User: What surface of the DUF2147 domain-containing protein from Alphaproteobacteria does this minibinder cover?

Target: MKSCILLFSAMACVLQFTSDAIAGTTEPLDQRIRAAIALEGIAEPGIGDALCEADSRCEIISDHKLGVNVTVDRRGEGPNGGSRLTVICPEDCSFASGRSTANFRSQREFDLFSGVHNQVEILPVLTPRTAIGKIFLIIE

Starting binder: NLSASSSASRKIEKEISAPHYAKKNSPPTKKALDEIEKKLKENRGKGISESAYNFLMKLLEAVRKLLQ

Predicted structure:
Amino acid sequence: MKSCILLFSAMACVLQFTSDAIAGTTEPLDQRIRAAIALEGIAEPGIGDALCEADSRCEIISDHKLGVNVTVDRRGEGPNGGSRLTVICPEDCSFASGRSTANFRSQREFDLFSGVHNQVEILPVLTPRTAIGKIFLIIE
Amino acid sequence: NLSASSSASRKIEKEISAPHYAKKNSPPTKKALDEIEKKLKENRGKGISESAYNFLMKLLEAVRKLLQ
């Protein structure tokens, strides 16, 4: 019986916070994105640093000598937001899913694996895969 | 091959990776990275395979360059 009284008190507090403070909108900010890619077949890591405008596609690492590309795509939004990371290696490589693209929000480290299995997702899950590299991101 | 690394290799890999998690703590210093490198060299051939050693040294170099 006494537990019901506490629920009504909490409801009154909620009404106080329904003020008109919601009218403001926050504009998506540009981000400085730095990336590093390390691969077993490559002696030196690939490095990139770019200012990535909101709602744009940004090449962070474009290193023709190393044969690597790391791209962050900020276009499009789900209900929870997020970006897409795309990798190109001198030989085929993929993220843990077996795809060359990974969705992310807070993730900043990405293991890389040999081969690409964009069309056969189940096979990478059933077979142990050997990591061949890693991507690091810093987003400011 | 890297996922079959010893627990020593995994621990060192996590220490290398931790610097870019910089929350409110400052980024790793050159001194901190030098200490990780020393530990990596000391464990070479003592539970860390040659391929794991080479890859961890590449990871360390990647972090050094990223933080410059």

Model: It covers several strands and their adjoining loops, where the target's nonpolar A38, F136 and I138 lie among charged residues such as E40, E109 and K134. The binder meets them mainly with helices 1 and 3. All structures and binding effects here come from computation rather than measurement.

User: The first round changes the binder's L to F at position 2, K to E at 58 and L to M at 59. What happens?

Model: Together they are expected to hurt, so the start remains the baseline. There, the binder's loop residue L2 touches target E40, A131 and I132. On helix 3, L59 meets target K134 and F136, while K58 hydrogen-bonds to the target backbone at L39, E40 and I42. Glutamate cannot donate those bonds, but the variant has no reliable pose, and no single substitution can be blamed.

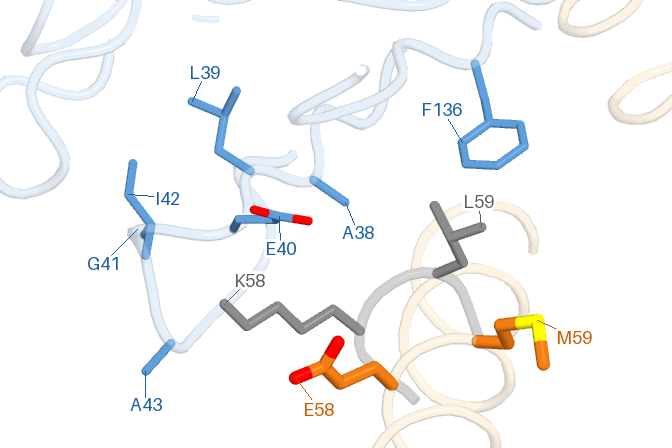
K to E at 58 and L to M at 59 are overlaid on the earlier pose near target E40 and F136, with old side chains gray, new ones orange and target residues blue. Only one of the repeated predictions is pictured each time, with dashes for its possible hydrogen bonds; only those that persist from model to model count as bonds in the text.

User: What about L to A at position 66?

Model: That is expected to hurt. On helix 3, L66 rests against target R34, A35, A36, F136 and I138. Alanine probably leaves this patch underfilled, though the variant's placement is uncertain.

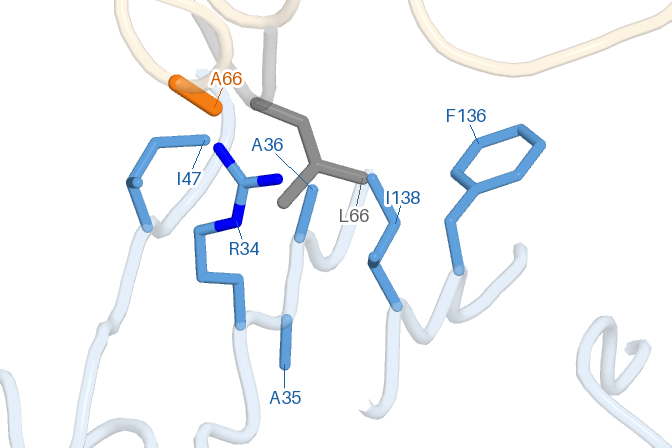
L to A at 66 is overlaid on the earlier pose near target R34, F136 and I138.

User: And L to Y at position 59?

Model: This is expected to help greatly and becomes the baseline. Tyrosine keeps leucine's contacts with target K134 and F136, reaches A38 and hydrogen-bonds to E109. A larger ring with a polar tip seems to suit this mixed surface. Meanwhile, binder E13 loses both its salt bridge to target K134 and its proximity to the like-charged D111.

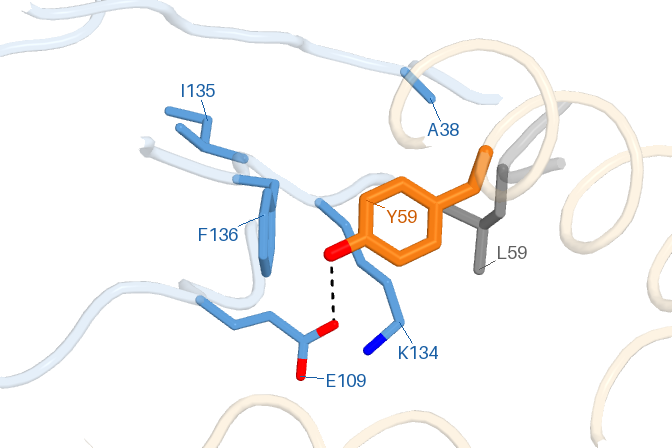
L to Y at 59 appears beside target A38, E109, K134 and F136.

User: How does F to M at position 55 fare?

Model: Little change is expected, so F55 stays. At this helix 3 site, methionine still touches target A38, L39 and E40, but not G133 or K134. The pose shifts, breaking binder Y59's bond to target E109 while restoring binder E13's salt bridge, so losses and gains may cancel.

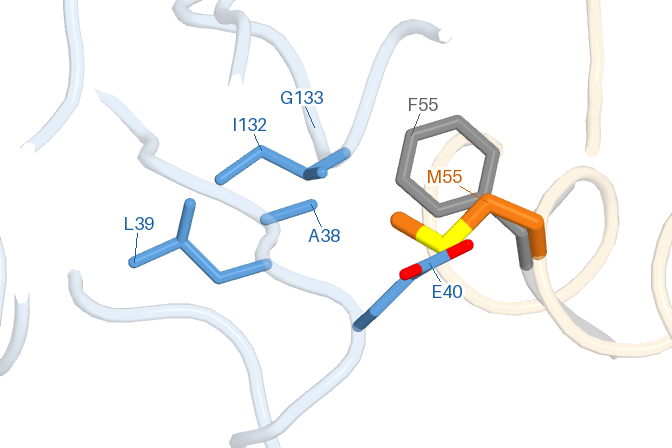
F to M at 55 is shown with target A38, L39 and E40.

User: Suppose a round combines E to M at position 13, H to I at 20 and S to R at 51?

Model: The combination is expected to help a great deal, and all three enter the baseline. On helix 1, E13 and H20 have no steady contacts in the preceding design. In the shifted pose, M13 lies against target K134 and F136, and I20 against target R108, F136 and I138. On helix 3, S51 only grazes target E40, whereas R51 forms a salt bridge with it and hydrogen-bonds to the target's A131 backbone. Nonpolar coverage and charge pairing may both contribute, but their shares are unknown.

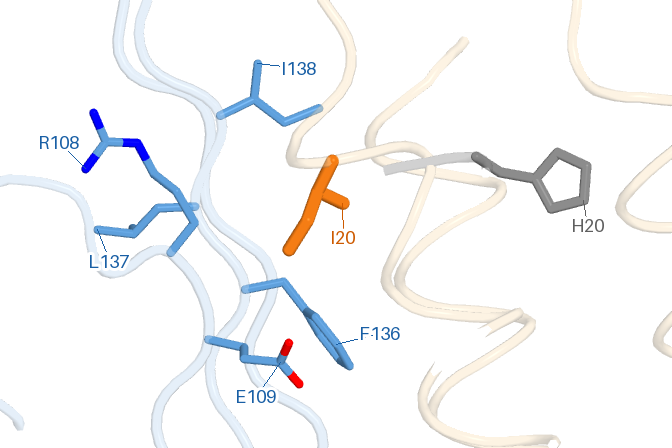
H to I at 20 is drawn with target R108, F136 and I138.

User: What does I to E at position 20 do?

Model: It is expected to hurt badly. Glutamate holds none of isoleucine's contacts, and as the binder shifts, its M13 leaves target K134 and F136. Despite target R108 nearby, the site appears to prefer a nonpolar side chain.

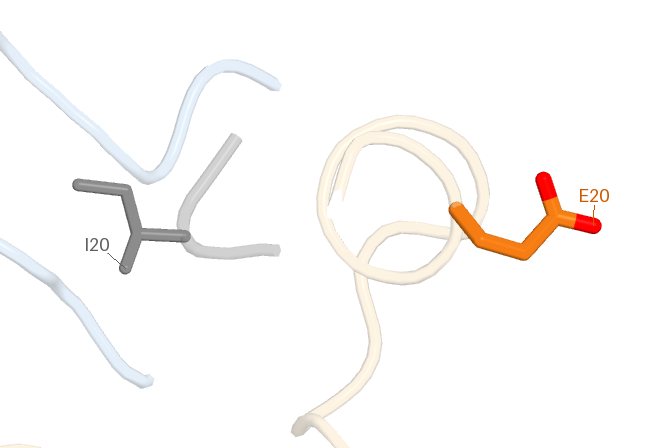
I to E at 20 is shown with no target residue close enough to draw.

User: And E to K at position 42?

Model: No real difference is expected, and E42 stays. Neither side chain at this helix 2 position steadily touches the target, which probably explains why reversing the charge matters little.

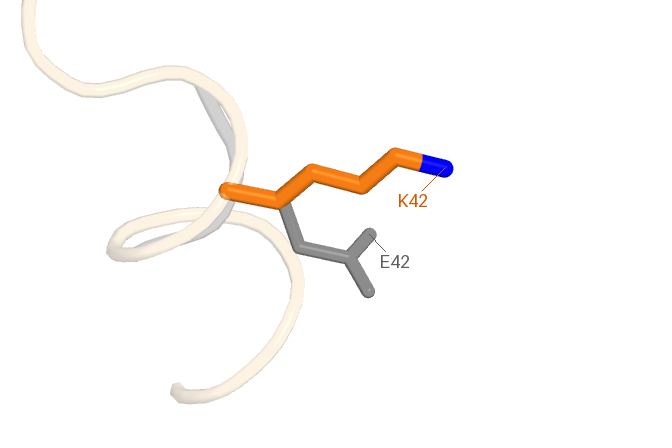
E to K at 42 appears without nearby target residues.

User: What about Y to F at position 59?

Model: Removing the hydroxyl is expected to hurt greatly. Phenylalanine retains target A38, K134 and F136 but loses G133, and the shifted binder loses R51's bond to target A131. Y59 has no hydrogen bond to target E109 in this baseline, so the contacts do not fully explain the hydroxyl's value.

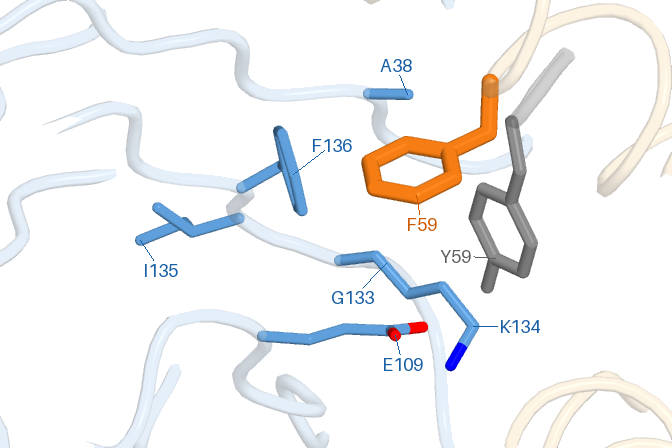
Y to F at 59 sits beside target G133, K134 and F136.

User: How about S to I at position 3, I to H at 20 and N to D at 25?

Model: This round is expected to hurt severely. Two binder loop positions gain partners: I3 touches target A131, and D25 forms a salt bridge with target R108. However, H20 lacks isoleucine's contact with target I138, and the shifted M13 leaves target F136. The lost nonpolar packing may outweigh the additions.

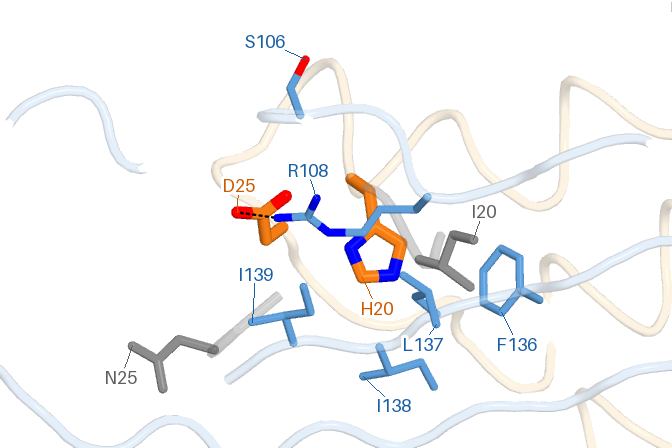
I to H at 20 and N to D at 25 appear with target R108, F136 and I138.

User: What follows from R to M at position 51?

Model: It is expected to hurt a lot. The salt bridge to target E40 and the bond to A131 vanish, and methionine meets target I47 in a shifted pose. Arginine's charge and hydrogen bonding, rather than length alone, probably hold the binder in place.

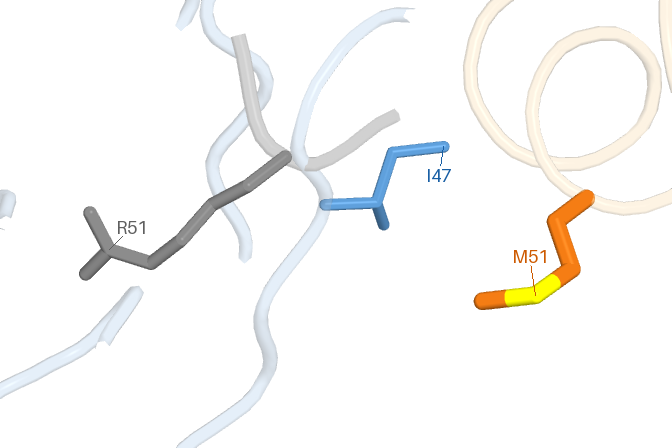
R to M at 51 is drawn beside target I47.

User: And S to I at position 3, I to H at 20 and F to M at 55?

Model: These are expected to hurt greatly. Binder I3 only brushes target A131, H20 touches target E109 instead of isoleucine's partners, and M55 keeps target E40 but loses I132. Since M55 makes little difference on an earlier baseline, H20 is a plausible but unproven cause.

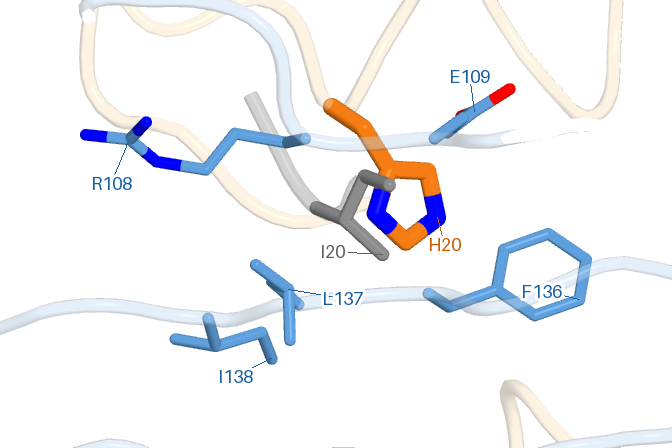
I to H at 20 is shown near target E109, F136 and I138.

User: What about N to D at position 25 alone?

Model: Predicted binding stays about the same, so N25 remains. Neither residue makes steady contact, and the salt bridge to target R108 does not reappear. This suggests D25 alone does not account for its earlier combination's loss.

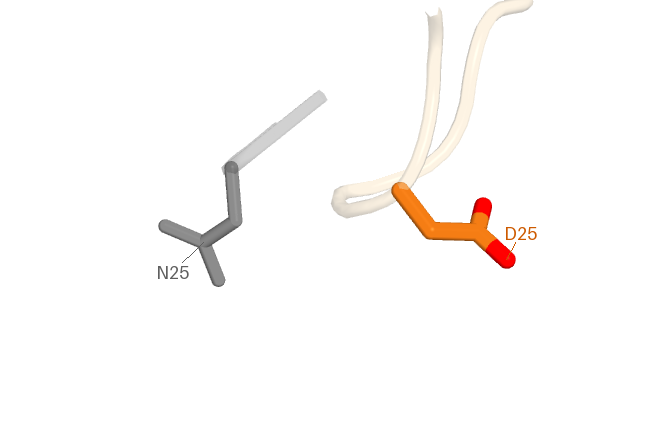
N to D at 25 appears with no target residue nearby.

User: How does I to H at position 20 fare with E to K at 42 and K to L at 65?

Model: The set is expected to hurt badly. The pose shifts, and none of the new residues steadily touches the target. Isoleucine's packing disappears, as do the salt bridge to target E44 and contact with I47 made by K65 on helix 3. Either substitution could matter, while K42 looks neutral alone.

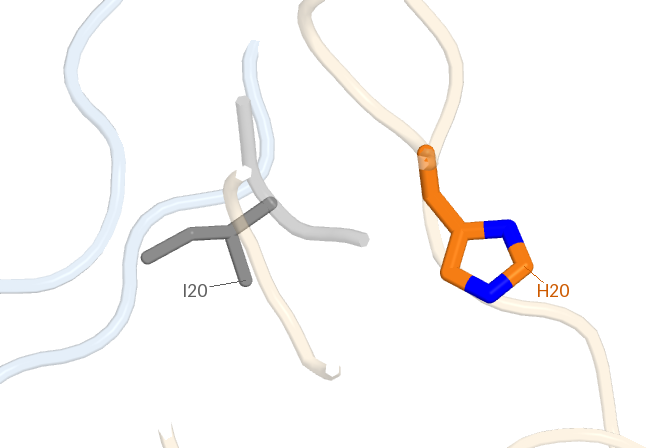
I to H at 20 is drawn without nearby target residues.

User: What about K to Y at position 58, Y to F at 59 and A to T at 62?

Model: They are expected to hurt severely. The binder takes a different pose, with Y58 touching target P45 in place of lysine's backbone bonds to target I42 and A43. F59 loses target G133 and K134. Also on helix 3, A62 fits against target P45 and F136, whereas T62 merely grazes target A36. F59 is unfavorable alone, so the others' effects are unclear.

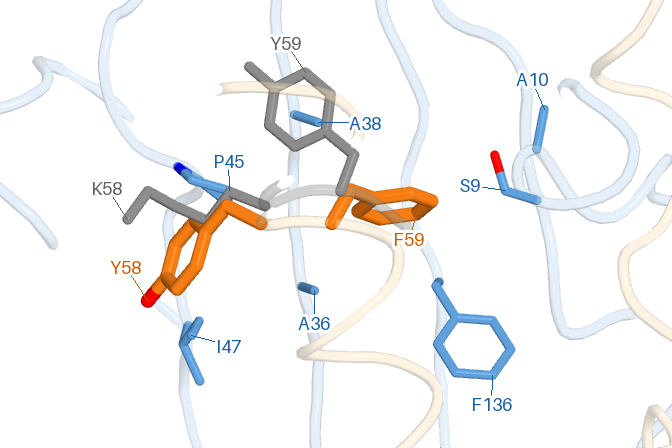
K to Y at 58 and Y to F at 59 appear with target A38, P45 and F136.

User: And F to L at position 55, Y to F at 59 and V to K at 63?

Model: This round is expected to hurt greatly. In the baseline, F55 touches target E40 and I132, while Y59 and V63, also on helix 3, meet target F136. Putting a charge against that ring may compound the missing hydroxyl, but the variant cannot be placed with confidence.

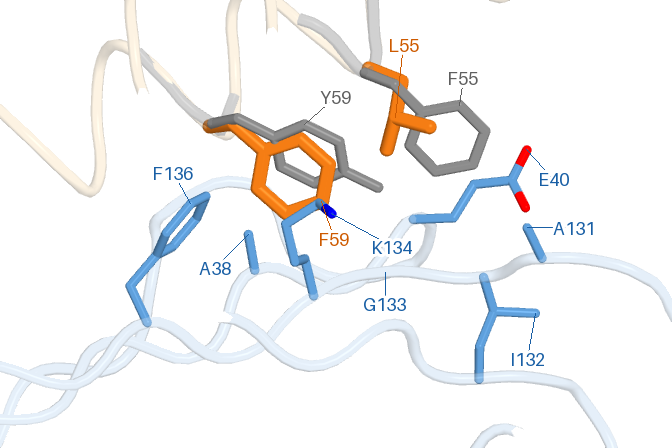
F to L at 55 and Y to F at 59 are overlaid on the earlier pose near target E40, I132 and F136.

User: What does Y to W at position 21 do?

Model: Tryptophan is expected to hurt a great deal. On helix 1, Y21 lies against target R108 and E109 and hydrogen-bonds to the latter. W21 keeps both neighbors and adds target F136, but its bond to E109 involves backbone. Binder M13 loses target K134 and binder I20 loses target R108, so the bulkier ring may disturb nearby packing.

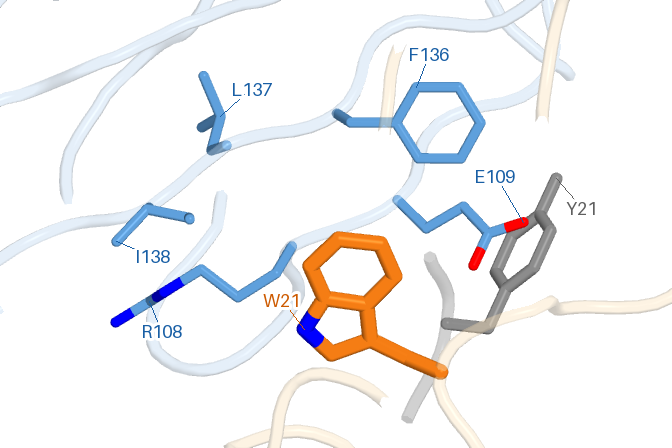
Y to W at 21 is shown with target R108, E109 and F136.

User: Which design comes out best, and what does this target want?

Model: The best carries L to Y at position 59, E to M at 13, H to I at 20 and S to R at 51. Its interface is confidently modelled, and it is predicted to bind far better than the start.

Final binder: NLSASSSASRKIMKEISAPIYAKKNSPPTKKALDEIEKKLKENRGKGISERAYNFLMKYLEAVRKLLQ

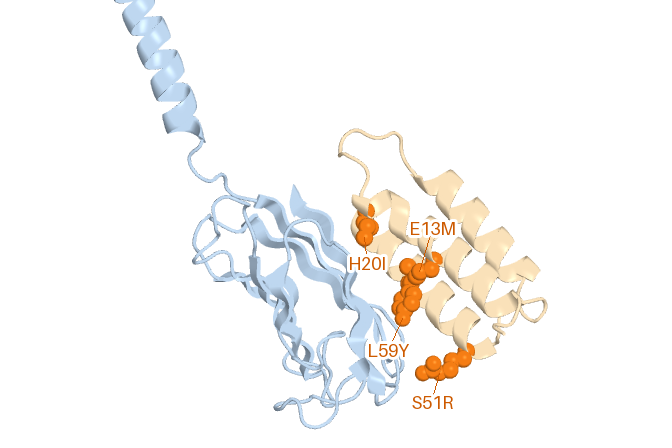
The whole final complex shows the target in pale blue, the binder in pale orange and side chains that differ from the start as orange spheres.

The predictions favor surrounding target F136 with the binder's nonpolar M13, I20, A62, V63 and L66, together with the ring of Y59. Around that core they favor polar partners: binder R51 for target E40, and binder Y21 for target E109. Binder K58 bonds to the target's loop backbone and binder K65 pairs with target E44, though neither is tested alone.

Single substitutions give the clearest evidence of what to avoid in the binder: glutamate at 20, tryptophan at 21, trading arginine for methionine at 51, removing the hydroxyl at 59 and shrinking leucine at 66. Histidine at 20 is also suspect, though it is only reintroduced in combinations. Overall, the predictions favor preserving the packing around target F136 over adding contacts from the binder's loops.